Student: The target is a bacterial four helix bundle protein: MSLAERIYHLTEQFPSSEKFGLISQLRRAAVSVPSNVAEGYRRRSLKEFQQFLNISIGSIGEIETQIILAGRLRFFQASEQSALLEDLDHLLRMTINLKTKMCR

The starting nanobody, numbered sequentially, is: QVQLQESGGGLVQAGGSLRLSCAASGSISSINVMGWYRQAPGKQRELVAAIPGDREPNYANSVKGRFTISRDNAANTVYLQMNSLKPEDTAVYYCNVDVFNLVTFFQDYWGQGTQVTVSS

Co-folded model of the target and the binder:
């Protein structure tokens, strides 16, 4: 299950008052990660690819911050938070490694 | 599951040439980056060259102008043409493939390595 699918499922348990708040923001950031990898991959220059990977890296950071906030607000279980943060860290490392391949 | 098989390594005189090949078997998503790393004794593994699809390749500065990476997407095979070889190019060379699915995470795959030895 992709990160984006996990975020969509996770945010279903958030209060409906967050429909245009954290739910919307998390889902947008979660889709942005793979979308910018795909967009950068289609660019001809390595510099452009690297720039899009930076956008994906930024979106991962945004998701991490918003998941921490949602956990503090008790929108979902602590065990779900820990699992998701570990997967975000893994995705971040893999995205940075890919970016490093495109540098130089 | 992707499996990688390197070939083409060996012993060569300084100034000579070798061509490394790496064939990938199994299912590879359309978004992938193929490349070569090397590790000399007592050193960290380093990037040699990478190619995202059939687009602009990236090279380590130490190999620019001497090495050429290319790929045959129909055969899922990546090549490294190594010319003007120097003793400092001596290392185990590893094939690497990163795959990305738009819905799933990155996966990376590594070959077993092939020894390249450049004698003076």

Tutor: All structures and binding changes here are computed, not measured.

Student: Binder F105 in CDR3 packs on target L3 and L91. Before I order F105L, is it predicted to hurt binding?

Tutor: No, it's essentially neutral. Leucine keeps only L91, so the L3 contact seems dispensable. The starting design stays.

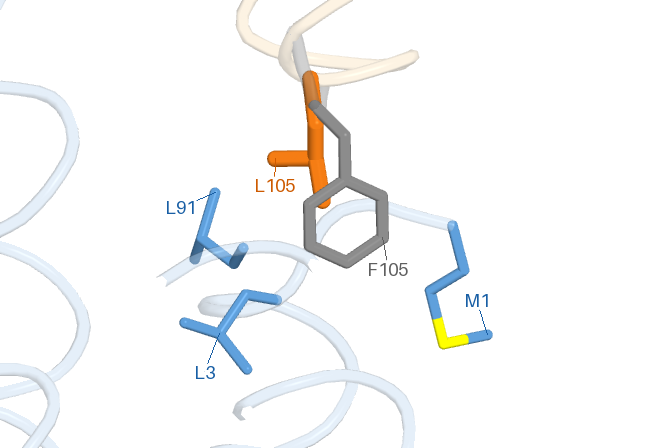
F105L near target L3 and L91, with the old side chain gray, the new orange and target residues blue. These views use one predicted model apiece and draw its polar contacts as dashes; the text counts only contacts that most of the models share.

Student: Binder D98 in CDR3 forms a salt bridge with target K101. Say what D98Y does to the modelled interaction.

Tutor: It tightens it, and this becomes the current lead. Tyrosine packs on target M94, N97, L98 and K101, hydrogen bonding to N97 and the M94 backbone. That broad contact probably outweighs the salt bridge.

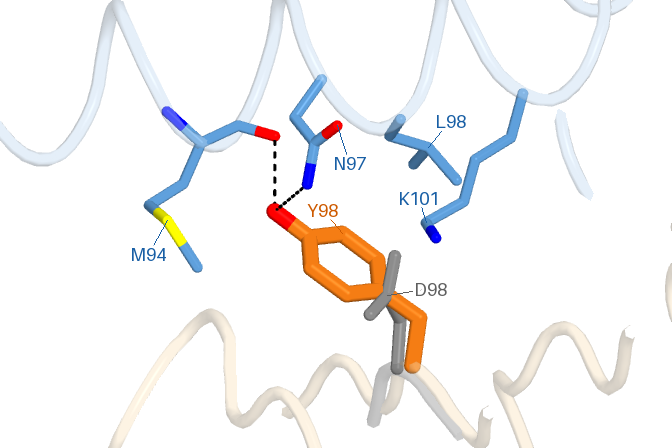
D98Y with target M94, N97, L98 and K101.

Student: What's the predicted effect of Y98G, removing that ring and its bonds?

Tutor: Negative. Glycine hardly reaches target K101. Binder D108 gains a salt bridge there, apparently too little compensation.

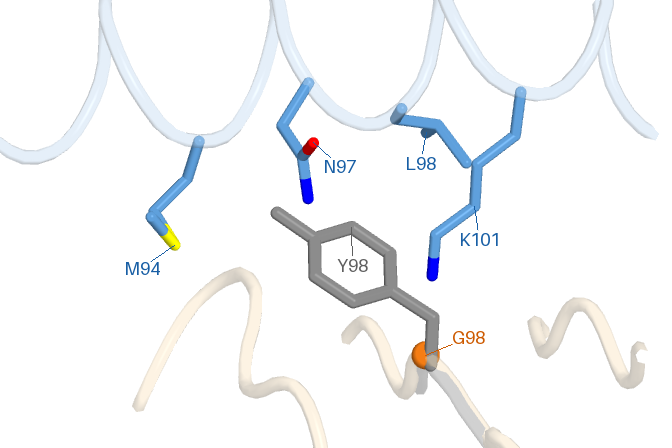
Y98G with target M94, N97, L98 and K101.

Student: Binder F106 in CDR3 rests on target L91, M94, T95 and L98. True or false: with F106V, predicted binding falls below the current lead's.

Tutor: True. Valine keeps only M94, probably being too short to cover this patch.

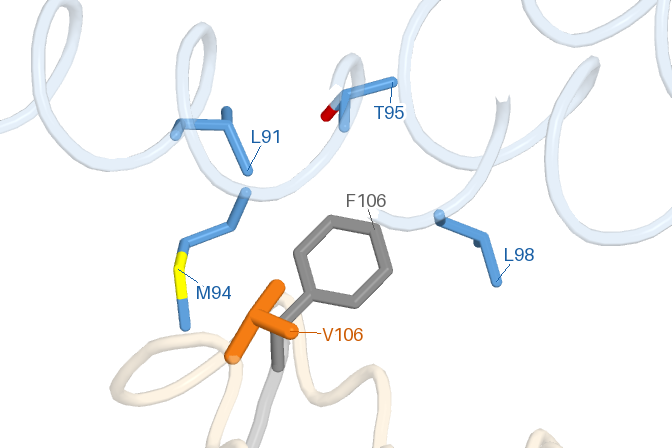
F106V with target L91, M94, T95 and L98.

Student: Binder G53 in CDR2 hydrogen bonds through its backbone to target Y41, and F106 covers that same patch. Is G53N+F106I expected to hurt binding?

Tutor: Yes, badly. No reliable bound arrangement emerges, so the contacts offer no explanation, and neither substitution can be singled out.

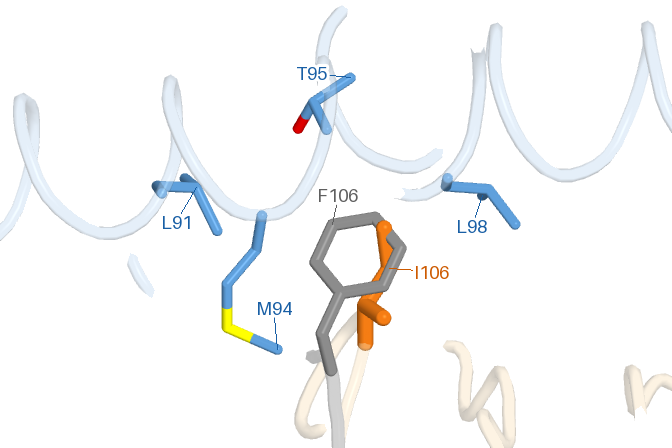
F106I with target L91, M94, T95 and L98.

Student: Binder S30 in CDR1 also makes a backbone hydrogen bond to target Y41. What does S30Y do to the predicted interaction?

Tutor: Nothing notable. Tyrosine keeps the bond, which needs no particular side chain, and adds packing on Y41 without evident benefit. The current lead stays.

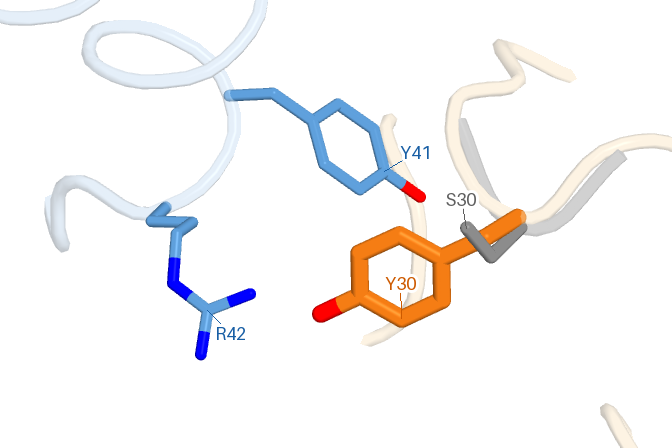
S30Y with target Y41 and R42.

Student: Binder P52 in CDR2 touches target Y41, L46 and M102. What's the computed effect of P52L?

Tutor: Positive, so it joins the current lead. Leucine contacts target Y41, F49 and M102, and may fill this hydrophobic site better. Binder D54 also gains a salt bridge to target R44, though two backbone bonds to Y41 disappear.

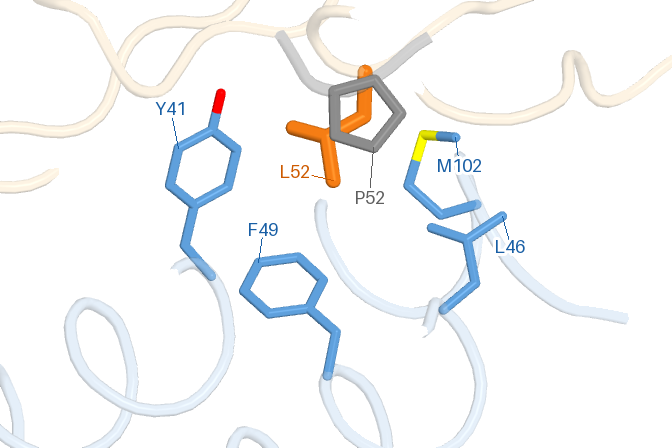
P52L with target Y41, L46, F49 and M102.

Student: Binder F105 now touches target L3, P34 and L91, while F106 covers L91, M94, T95 and L98. True or false: F105L+F106E weakens predicted binding.

Tutor: False; it's modelled to bind better, and both substitutions enter the current lead. The pose shifts: binder L105 packs on target H90 and M94, while binder E106 hydrogen bonds to H90 and touches M94. Binder F100 picks up target M94 and T95, perhaps replacing the lost ring. F105L alone was neutral earlier, but F106E is untested alone, so the pair shares the credit.

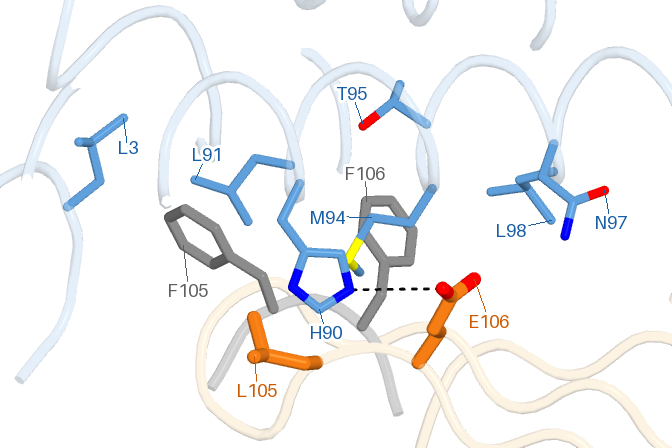
F105L+F106E with target H90, L91, M94 and T95.

Student: Binder Y98 still bonds to the target's M94 backbone and packs on N97, L98 and K101. Would Y98N hurt predicted binding?

Tutor: Yes, it suffers greatly. Asparagine only grazes K101, so a small polar group apparently cannot substitute for the ring.

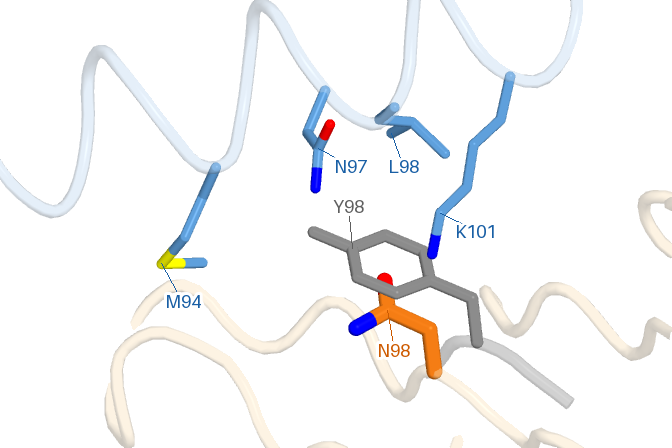
Y98N with target M94, N97, L98 and K101.

Student: Say what Y98L, replacing the same tyrosine, does to the modelled interaction.

Tutor: It loosens it sharply. Leucine retains packing on target N97, L98 and K101 but cannot bond to the M94 backbone, and binder E106 loses its contacts. Hydrophobic bulk alone seems insufficient.

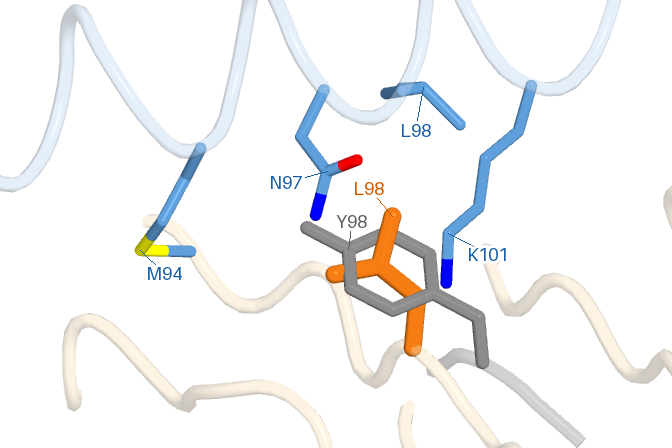
Y98L with target M94, N97, L98 and K101.

Student: Binder A50 in CDR2 scarcely reaches target K101. What's the predicted effect of A50Q?

Tutor: Neutral. Glutamine bonds to the K101 backbone, but binder Y37 loses its bond to K101, plausibly an even trade. We keep alanine.

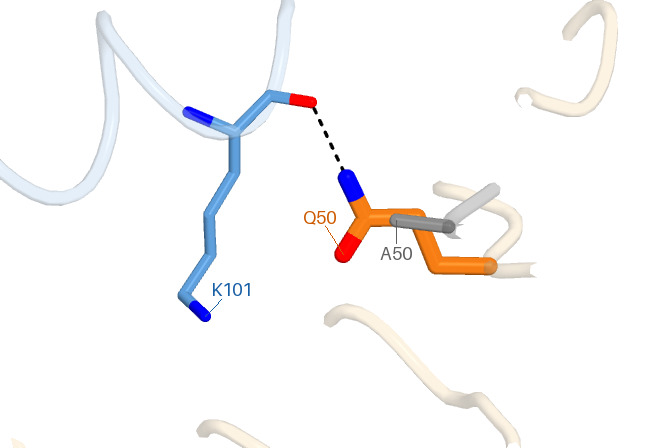
A50Q with target K101.

Student: In CDR3, binder F100 packs on target V37, M94, T95 and L98, and binder L105 on H90 and M94. True or false: F100M+L105M lowers predicted affinity.

Tutor: True, by a wide margin. Binder M100 misses target V37, and although binder M105 adds target D87 and L91, the bond from binder E106 to H90 goes. Flexible methionines may fit less snugly, but either could be responsible.

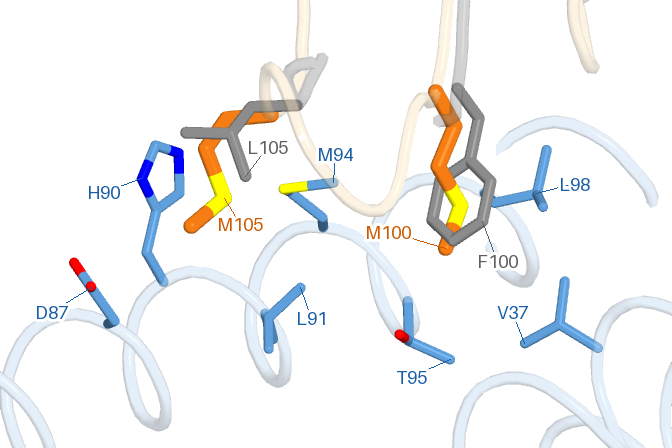
F100M+L105M with target V37, H90, M94 and L98.

Student: Does L105N, at that contact with target H90 and M94, hurt computed binding?

Tutor: Yes, severely. Asparagine touches both, but binder E106 loses its H90 bond, and binder L102 leaves target V33. A polar amide may sit poorly against methionine and unsettle the loop.

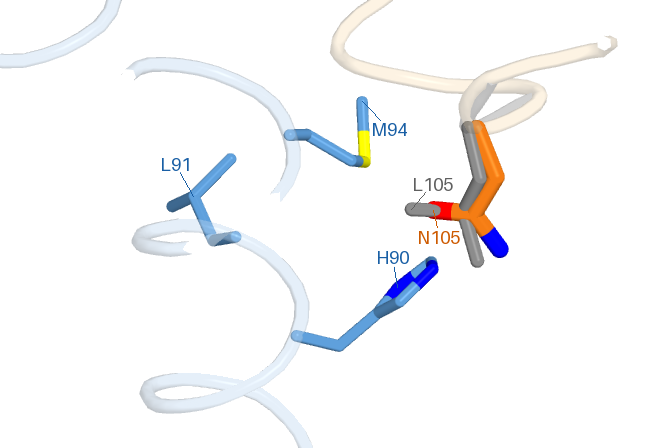
L105N with target H90, L91 and M94.

Student: Binder R55 in CDR2 bonds to the target's Y41 backbone and packs on Y41, R44 and L46. What does R55I do to the predicted interaction?

Tutor: It holds, and arginine stays. Isoleucine loses the bond but packs on target Y41, L46 and F49, suggesting the positive charge is optional.

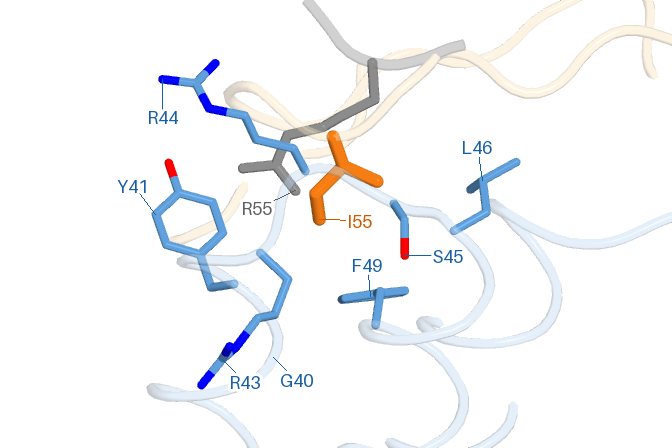
R55I with target Y41, R44, L46 and F49.

Student: In CDR2, binder E56 brushes target L46. Binder N58 bonds to the target's K101 and R104 backbones and packs on M102 and R104. What's the modelled effect of E56Y+N58Y?

Tutor: Strongly negative. Binder Y56 gains backbone bonds and packing around target R44 and S45, but binder Y58 keeps only target R104, and several CDR3 contacts vanish. The two rings may displace the binder; their separate effects are unknown.

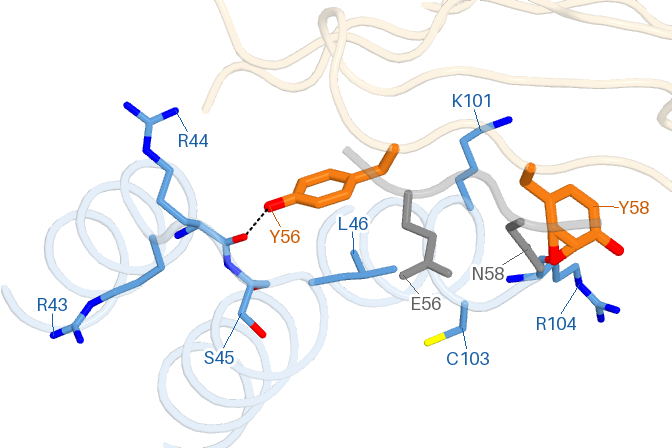
E56Y+N58Y with target R44, S45, L46, K101 and R104.

Student: Back to binder Y98, against target M94, N97, L98 and K101. True or false: Y98K reduces predicted binding.

Tutor: True, drastically, with no trustworthy pose to inspect. Losing the ring and placing a positive charge near target K101 could both contribute.

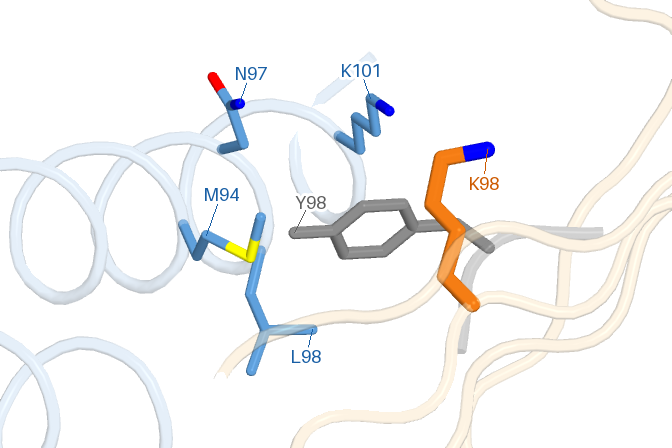
Y98K with target M94, N97, L98 and K101.

Student: Binder F100 spans target V37, M94, T95 and L98. Before I order F100L, is it expected to hurt binding?

Tutor: Yes, heavily. Leucine keeps only M94 and L98. Like methionine it misses V37, suggesting that the ring is needed to bridge the two helices.

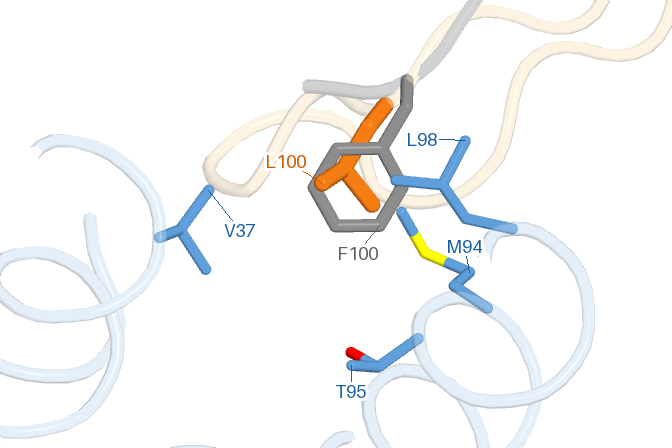
F100L with target V37, M94, T95 and L98.

Student: Binder E106 bonds to target H90 and touches M94. Say what E106V does to the computed interaction.

Tutor: It loosens it greatly. Valine keeps M94 but cannot hydrogen bond to the histidine, so that bond probably matters in this pose.

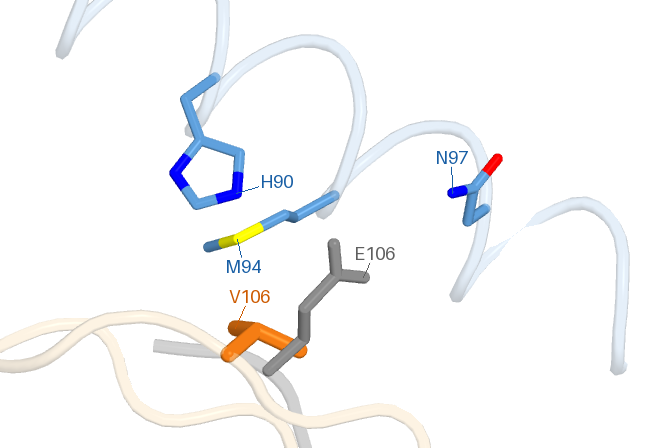
E106V with target H90, M94 and N97.

Student: Which design is best overall, and what does this target want?

Tutor: The best carries P52L+D98Y+F105L+F106E, with a confidently modelled interface and far better predicted binding than the start: QVQLQESGGGLVQAGGSLRLSCAASGSISSINVMGWYRQAPGKQRELVAAILGDREPNYANSVKGRFTISRDNAANTVYLQMNSLKPEDTAVYYCNVYVFNLVTLEQDYWGQGTQVTVSS

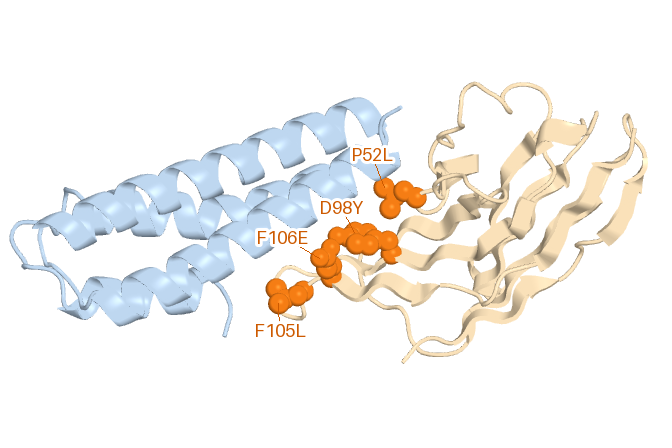
The final complex, with the target pale blue, the binder pale orange and changed side chains as orange spheres.

Tutor: The predictions favor a CDR3 that covers the target helix from H90 to K101. On the binder, they favor tyrosine at 98, combining packing with a bond to the target's M94 backbone, and phenylalanine at 100, reaching from target V37 to L98. Leucine at 105 with glutamate at 106 suits target H90 and M94. In CDR2, leucine at 52 suits the hydrophobic site of target Y41, F49 and M102.

Binder positions 30, 50 and 55 tolerate the substitutions tried, without gain. The predictions argue against giving up the rings at 98 or 100, and against asparagine at 105, valine at 106, or paired tyrosines at 56 and 58.